Side-chain preferences of a nanobody against a secreted Pseudomonadota protein

The starting design was a 115-residue nanobody, modelled with its CDR2 running alongside a strand of the target, a secreted protein from Pseudomonadota. All structures and binding outcomes reported here came from computation, and none from experiment. Residues were numbered sequentially along each chain, without an antibody numbering scheme.

Target sequence: MTMMVKDPGTRIDFEIDWAAAYPDGQAIVASAWAVVPDEEGGLSIAGSAHDLTQATVTLATGVAGHVYRVTNRVTMSDGQIDERSVAVRVEER

Starting nanobody sequence: EVQLVESGGGLVQAGESLRLSCAASGSISRFDLLGWYRQPPGKQREGVAAILPFSIKAYAESVKGRFAISKANAKNTVYLQMNSLRPEDTAVYYCKVAMDGEEYWGQGTQVTVSS

Predicted starting complex, target first:
């Protein structure tokens, strides 16, 4: 499991290039992001977007010492549903 | 055991570009994380950019749109392209490779951006 470390007071952006997994040119038609656990003061989604090939999220906040799973769930133009997740550990600097 | 050697740092003026390189002594085609971190003067080390498995990249918001991380597996090298440099980007930049449950760090390369 891949783990990123984030300070509570900063923001971090993730980019997922879905085109690398879909060489036949399938495009993203829907993109959703989720953070678990959902808790007060926890890691939150400050913004998200996608285009035909990439999905992005900006993450903010988070409780120091806690680990969160951030998941992107996409629907592709051929109807496939796919997910990728990243672990984020929040630490005071 | 993997050894990492950073290069490409230096003194530049604000608005200029630099490209950092991190040459690994072994293959980086299998990895848990390939990344760049920096330590500004008088501050703790902070993450700048990372490549994660499955075509995921992460960036500190302060560098988003200006910096780009990439790699060349054939050269066992990780790159950080730094455009539109600002004085606050001044730091020692470190390369990190995580693989097989181990973390490896370079010795760092100094980047100084003058106004």
């Amino acid at each position: 499991m891949t783990m990123m470390v984030k300070d509570p007071g900063t923001r971090i952006d993730f980019e997922i290039d879905w085109a690398a997994a879909y060489p036949d040119g399938q495009a993203i038609v829907a993109s959703a992001w989720a953070v678990v656990p959902d808790e007060e003061g926890g890691l939150s989604i400050a913004g998200s977007a996608h285009d035909l090939t990439q999905a992005t999220v900006t993450l903010a906040t988070g409780v120091a010492g806690h680990v969160y799973r951030v998941t992107n769930r996409v629907t592709m133009s051929d109807g496939q549903i796919d997910e990728r997740s990243v672990a984020v550990r929040v630490e005071e600097r | 055991e993997v050894q990492l050697v950073e290069s490409g740092g230096g003194l530049v003026q604000a608005g200029e570009s630099l490209r950092l390189s991190c040459a690994a002594s072994g293959s980086i085609s299998r990895f848990d994380l390939l990344g760049w971190y920096r330590q500004p003067p008088g501050k703790q080390r902070e993450g700048v950019a990372a490549i994660l498995p499955f075509s995921i990249k992460a960036y500190a918001e302060s560098v988003k749109g200006r910096f780009a991380i990439s790699k060349a597996n054939a050269k066992n090298t990780v790159y950080l392209q730094m455009n539109s440099l600002r004085p606050e980007d001044t730091a020692v930049y470190y390369c990190k490779v995580a693989m097989d449950g181990e973390e490896y760090w370079g010795q760092g390369t100094q980047v100084t951006v003058s106004s």

Binder residues S55, K57, Y59 and E61 formed backbone hydrogen bonds with target D17, E15, D13 and R11, respectively. Beside this ladder, binder A50, L52, I56 and A58 covered a nonpolar target surface comprising M4, I12, F14, I16 and V86. Each candidate was compared with the parent sequence, meaning the best design at that point.

The first candidate combined I to L at position 56 with Y to M at position 59. I56 had rested against target I16 and V86, while Y59 had bonded to the D13 backbone and touched E15. The pair was expected to weaken the complex greatly. No reliable binding arrangement emerged, and neither substitution could be blamed individually.

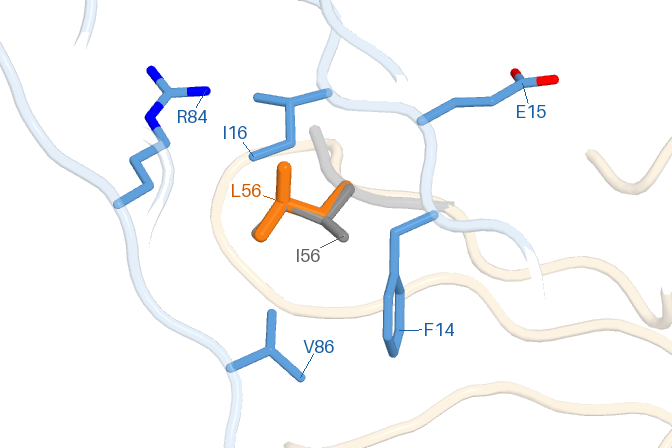
I to L at position 56, overlaid on the parent pose near target I16 and V86, with the old side chain gray, the new one orange and target residues blue. Each close-up shows one of several predicted models, with close polar atoms joined by dashes; only those that persist from model to model count as bonds in the text.

The next candidate carried S to I at position 55 and I to N at position 56, replacing residues that met target D17 and the I16/V86 surface, respectively. Together they were predicted to be highly detrimental to binding. The model could not place the binder with confidence, possibly because a polar amide suited the nonpolar surface poorly, although bulk at position 55 could also have contributed.

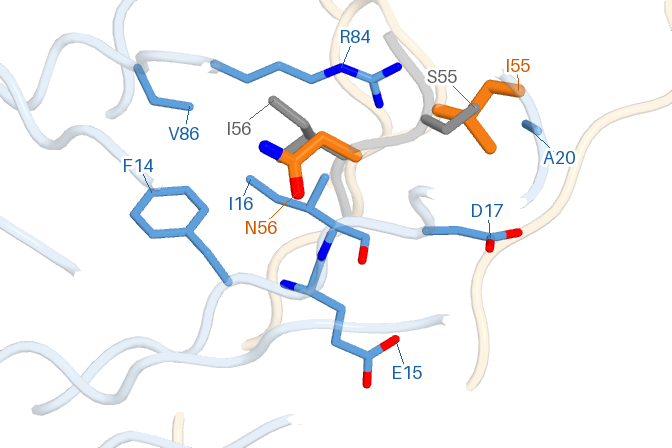
S to I at position 55 and I to N at position 56, overlaid on the parent pose near target I16, D17 and V86.

L to Q at position 52 changed a leucine in contact with target T2, M4, F14 and V86. The computed verdict for binding was severe impairment. No dependable pose remained, which suggested that this largely hydrophobic patch could not satisfy the hydrogen-bonding needs of glutamine.

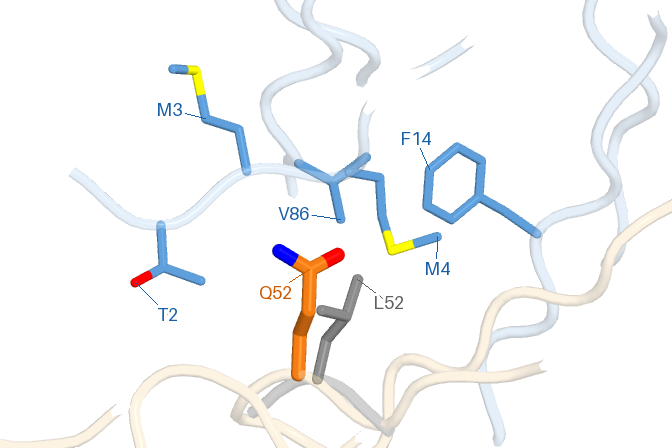
L to Q at position 52, with target T2, M4, F14 and V86.

P to L at position 53 was paired with S to G at position 55, where the original residues had touched target T2 and D17, respectively. In simulations, this variant was predicted to bind far less favorably than the parent sequence. Its placement was uncertain, perhaps because removing proline and adding glycine both loosened CDR2.

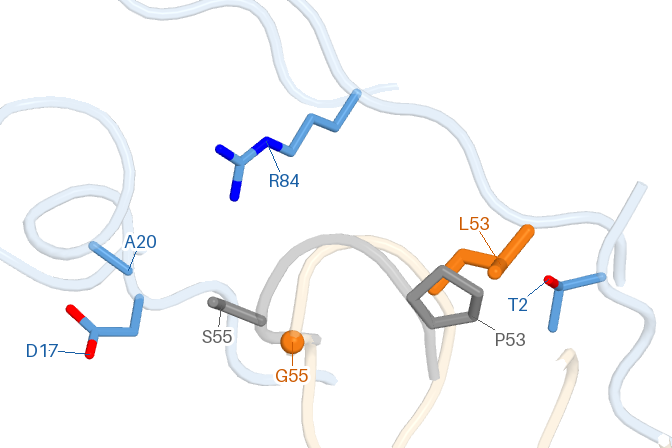
P to L at position 53 and S to G at position 55, overlaid on the parent pose near target T2 and D17.

L to I at position 33 altered a CDR1 residue that only grazed target M3 and M4. It was expected to leave the complex essentially unchanged. Isoleucine brushed the same residues and T2, contacts probably too light to matter, and leucine was retained.

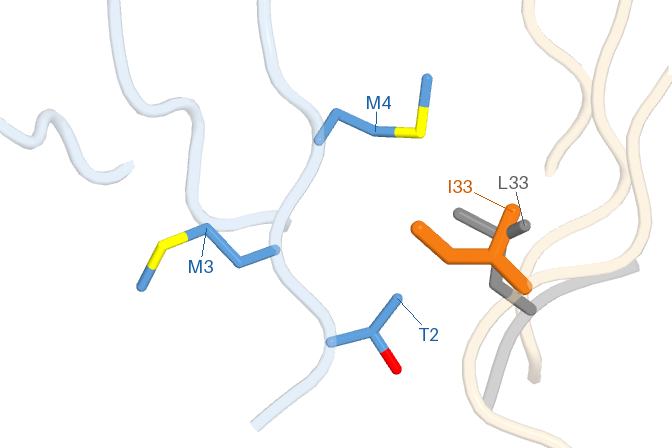
L to I at position 33, with target T2, M3 and M4.

D to A at position 32 replaced an aspartate involved in a backbone hydrogen bond with target T2. This was predicted to be very harmful to binding. The binder no longer docked convincingly; the aspartate may have helped to hold the local loop shape.

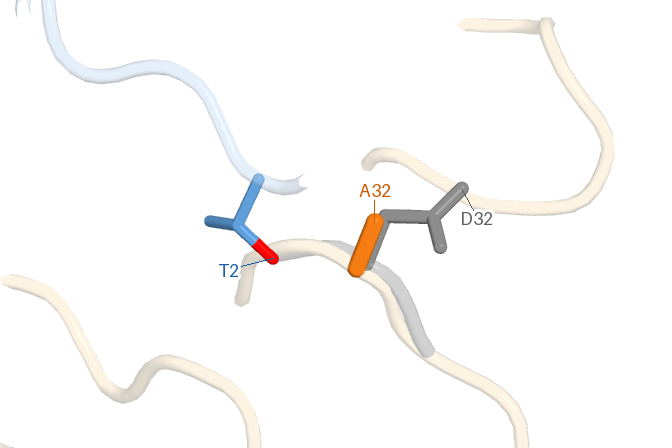
D to A at position 32, overlaid on the parent pose near target T2.

Another candidate joined L to Y at position 52, over the target patch around M4 and V86, with S to G at position 55, opposite D17. The modelled result was a large impairment of binding. No trustworthy pose was found. Tyrosine may have been too bulky or polar for the patch, but its effect was not isolated.

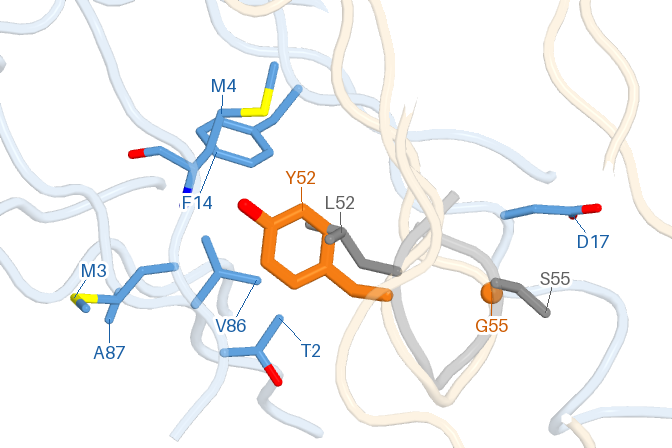
L to Y at position 52 and S to G at position 55, with target M4, F14, D17 and V86.

S to G at position 55 was then examined alone, removing the side chain that lay against target D17. The variant was predicted to bind less favorably than the parent sequence. The backbone bond survived, but the packing against D17 disappeared, as did the contact of binder L52 with target F14. Serine therefore seemed to supply both contact and conformational restraint.

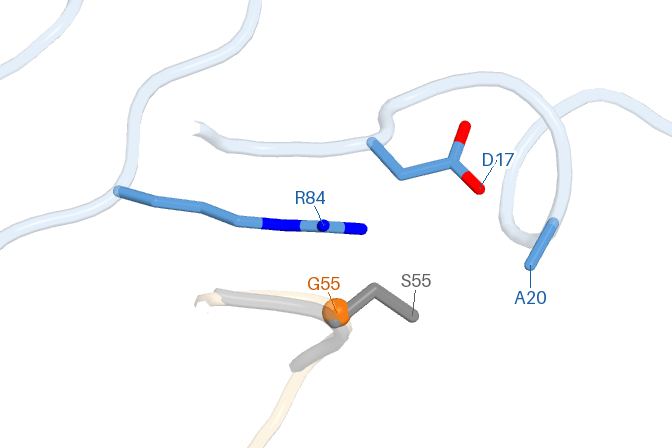
S to G at position 55, with target D17, A20 and R84.

K to R at position 57 concerned a residue bonded backbone to backbone with target E15. The complex was expected to remain about as stable. Arginine kept that bond and added no salt bridge, consistent with a mainly main-chain role, and lysine stayed in place.

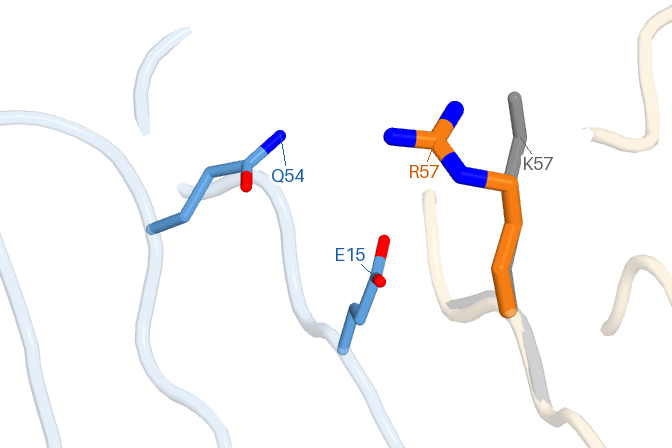
K to R at position 57, with target E15 and Q54.

F to M at position 54 replaced a ring that leaned on target R84, at a site also linked to R84 by a backbone hydrogen bond. The substitution was predicted to benefit binding and entered the parent sequence. Both interactions persisted, so the contacts did not explain the gain, though flexible methionine may have fitted the arginine more comfortably.

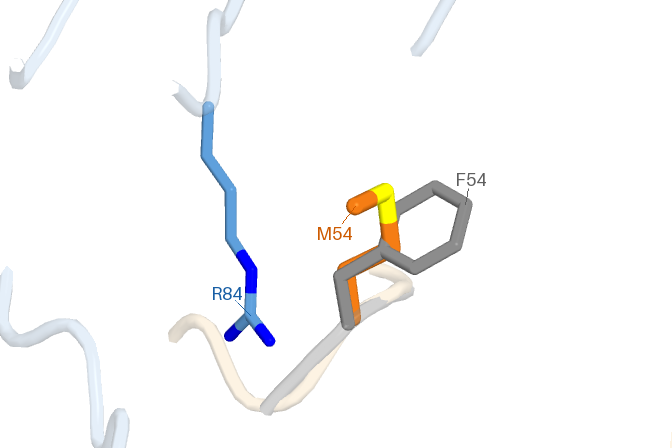
F to M at position 54, with target R84.

L to G at position 52 and S to V at position 55 were introduced together. In this parent, L52 touched target T2, M4 and V86, and S55 still met D17. The computed verdict was a severe loss of binding. The pose became unreliable, plausibly because glycine left the hydrophobic patch uncovered, although valine might have contributed.

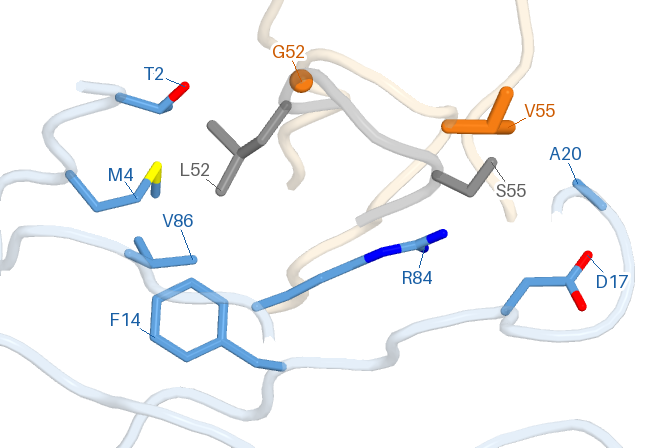
L to G at position 52 and S to V at position 55, overlaid on the parent pose near target M4, D17 and V86.

D to T at position 32 changed a residue that by then only skimmed target T2. In simulations, the variant's computed binding was much less favorable than that of the parent sequence. No credible pose was obtained, an effect that so faint a contact could not explain.

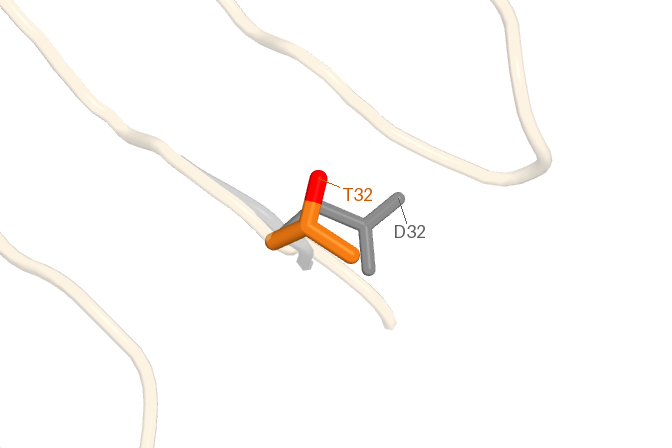
D to T at position 32, overlaid on the parent pose, with no target residue near enough to be drawn.

A to W at position 50 was combined with Y to N at position 59. A50 had touched target M4, and Y59 had met D13 and E15. The pair was expected to strengthen the complex, and both were carried forward. W50 reached M4 and I12, binder A58 gained contact with M4, and N59 kept the D13 backbone bond while releasing E15. Binder L52 lost M4, and binder E61 lost a salt bridge to target R11. Broader hydrophobic coverage by tryptophan was a plausible cause, but it was not tested separately.

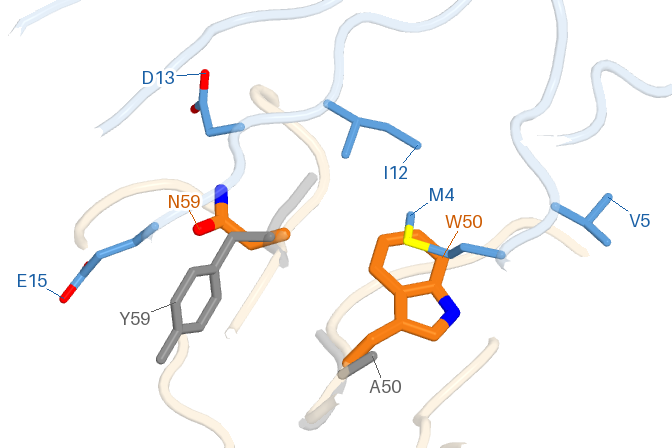
A to W at position 50 and Y to N at position 59, with target M4, I12, D13 and E15.

I to V at position 56 shortened a side chain that now touched target F14, I16 and V86. It was predicted to be detrimental to binding. Valine retained only I16, suggesting that the extra carbon of isoleucine was needed to span the surface.

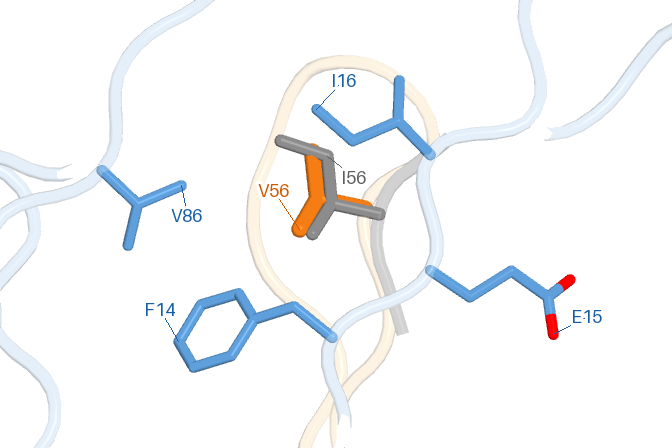
I to V at position 56, with target F14, I16 and V86.

N to F at position 59 replaced a residue held to target D13 through its backbone. The modelled verdict for binding was no appreciable change, so asparagine remained. Phenylalanine kept that bond and restored contact with E15, while target M4 regained binder L52 and lost binder L33. An uncharged ring apparently offered little to these acidic neighbors.

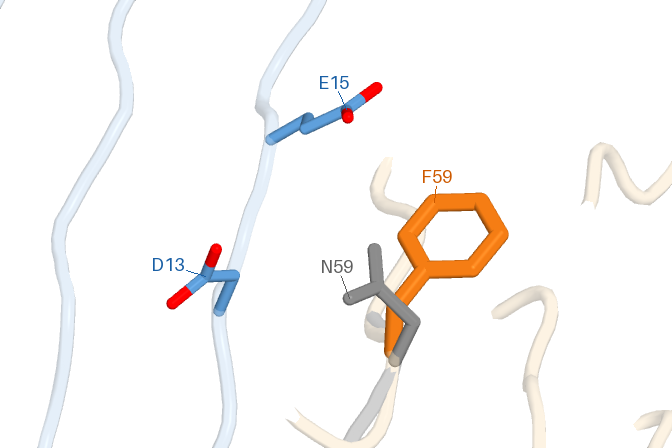
N to F at position 59, with target D13 and E15.

D to Q at position 32 accompanied N to R at position 59, at sites that grazed target T2 and bonded to the D13 backbone, respectively. The variant was predicted to bind more favorably than the parent sequence, and both substitutions were kept. Q32 remained marginal to the interface, whereas R59 preserved the backbone bond and formed salt bridges with D13 and E15; binder L52 also recovered M4. Charge complementarity was the likeliest explanation, although the substitutions were not separated.

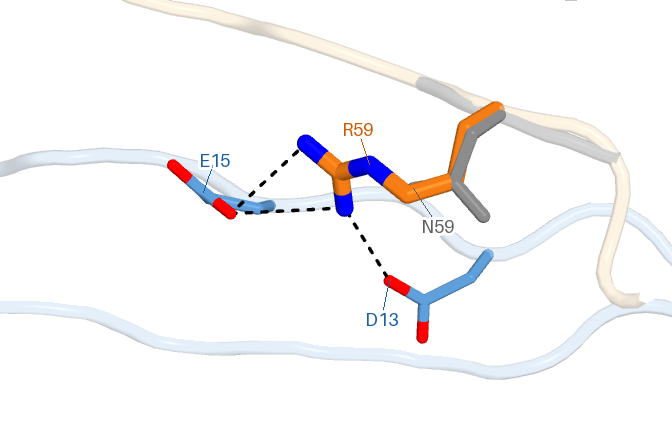
N to R at position 59, with target D13 and E15.

This candidate was the best overall. Carrying Q32, W50, M54 and R59, it had a confidently modelled interface and was predicted to bind far better than the starting design.

Final nanobody sequence: EVQLVESGGGLVQAGESLRLSCAASGSISRFQLLGWYRQPPGKQREGVAWILPMSIKARAESVKGRFAISKANAKNTVYLQMNSLRPEDTAVYYCKVAMDGEEYWGQGTQVTVSS

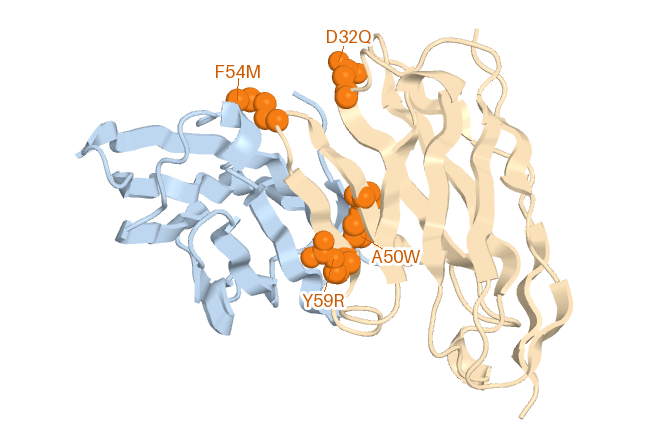
The final complex, with the target pale blue, the binder pale orange and side chains differing from the start shown as orange spheres.

Overall, the predictions favored a binder that paired its backbone at positions 55, 57, 59 and 61 with the target strand from R11 to D17 and covered the adjacent nonpolar surface. That coverage came from leucine at 52, isoleucine at 56, alanine at 58 and, as part of a paired substitution, tryptophan at 50. Serine at 55 suited target D17, and methionine at 54 suited R84. Positive side chains, R59 and the original K64, complemented the acidic edge formed by D13 and E15, while positions 33 and 57 tolerated conservative exchanges. The predictions argued against glutamine at 52, shortening at 56, glycine at 55, and alanine or threonine at 32, where only aspartate and glutamine appeared in confidently modelled complexes.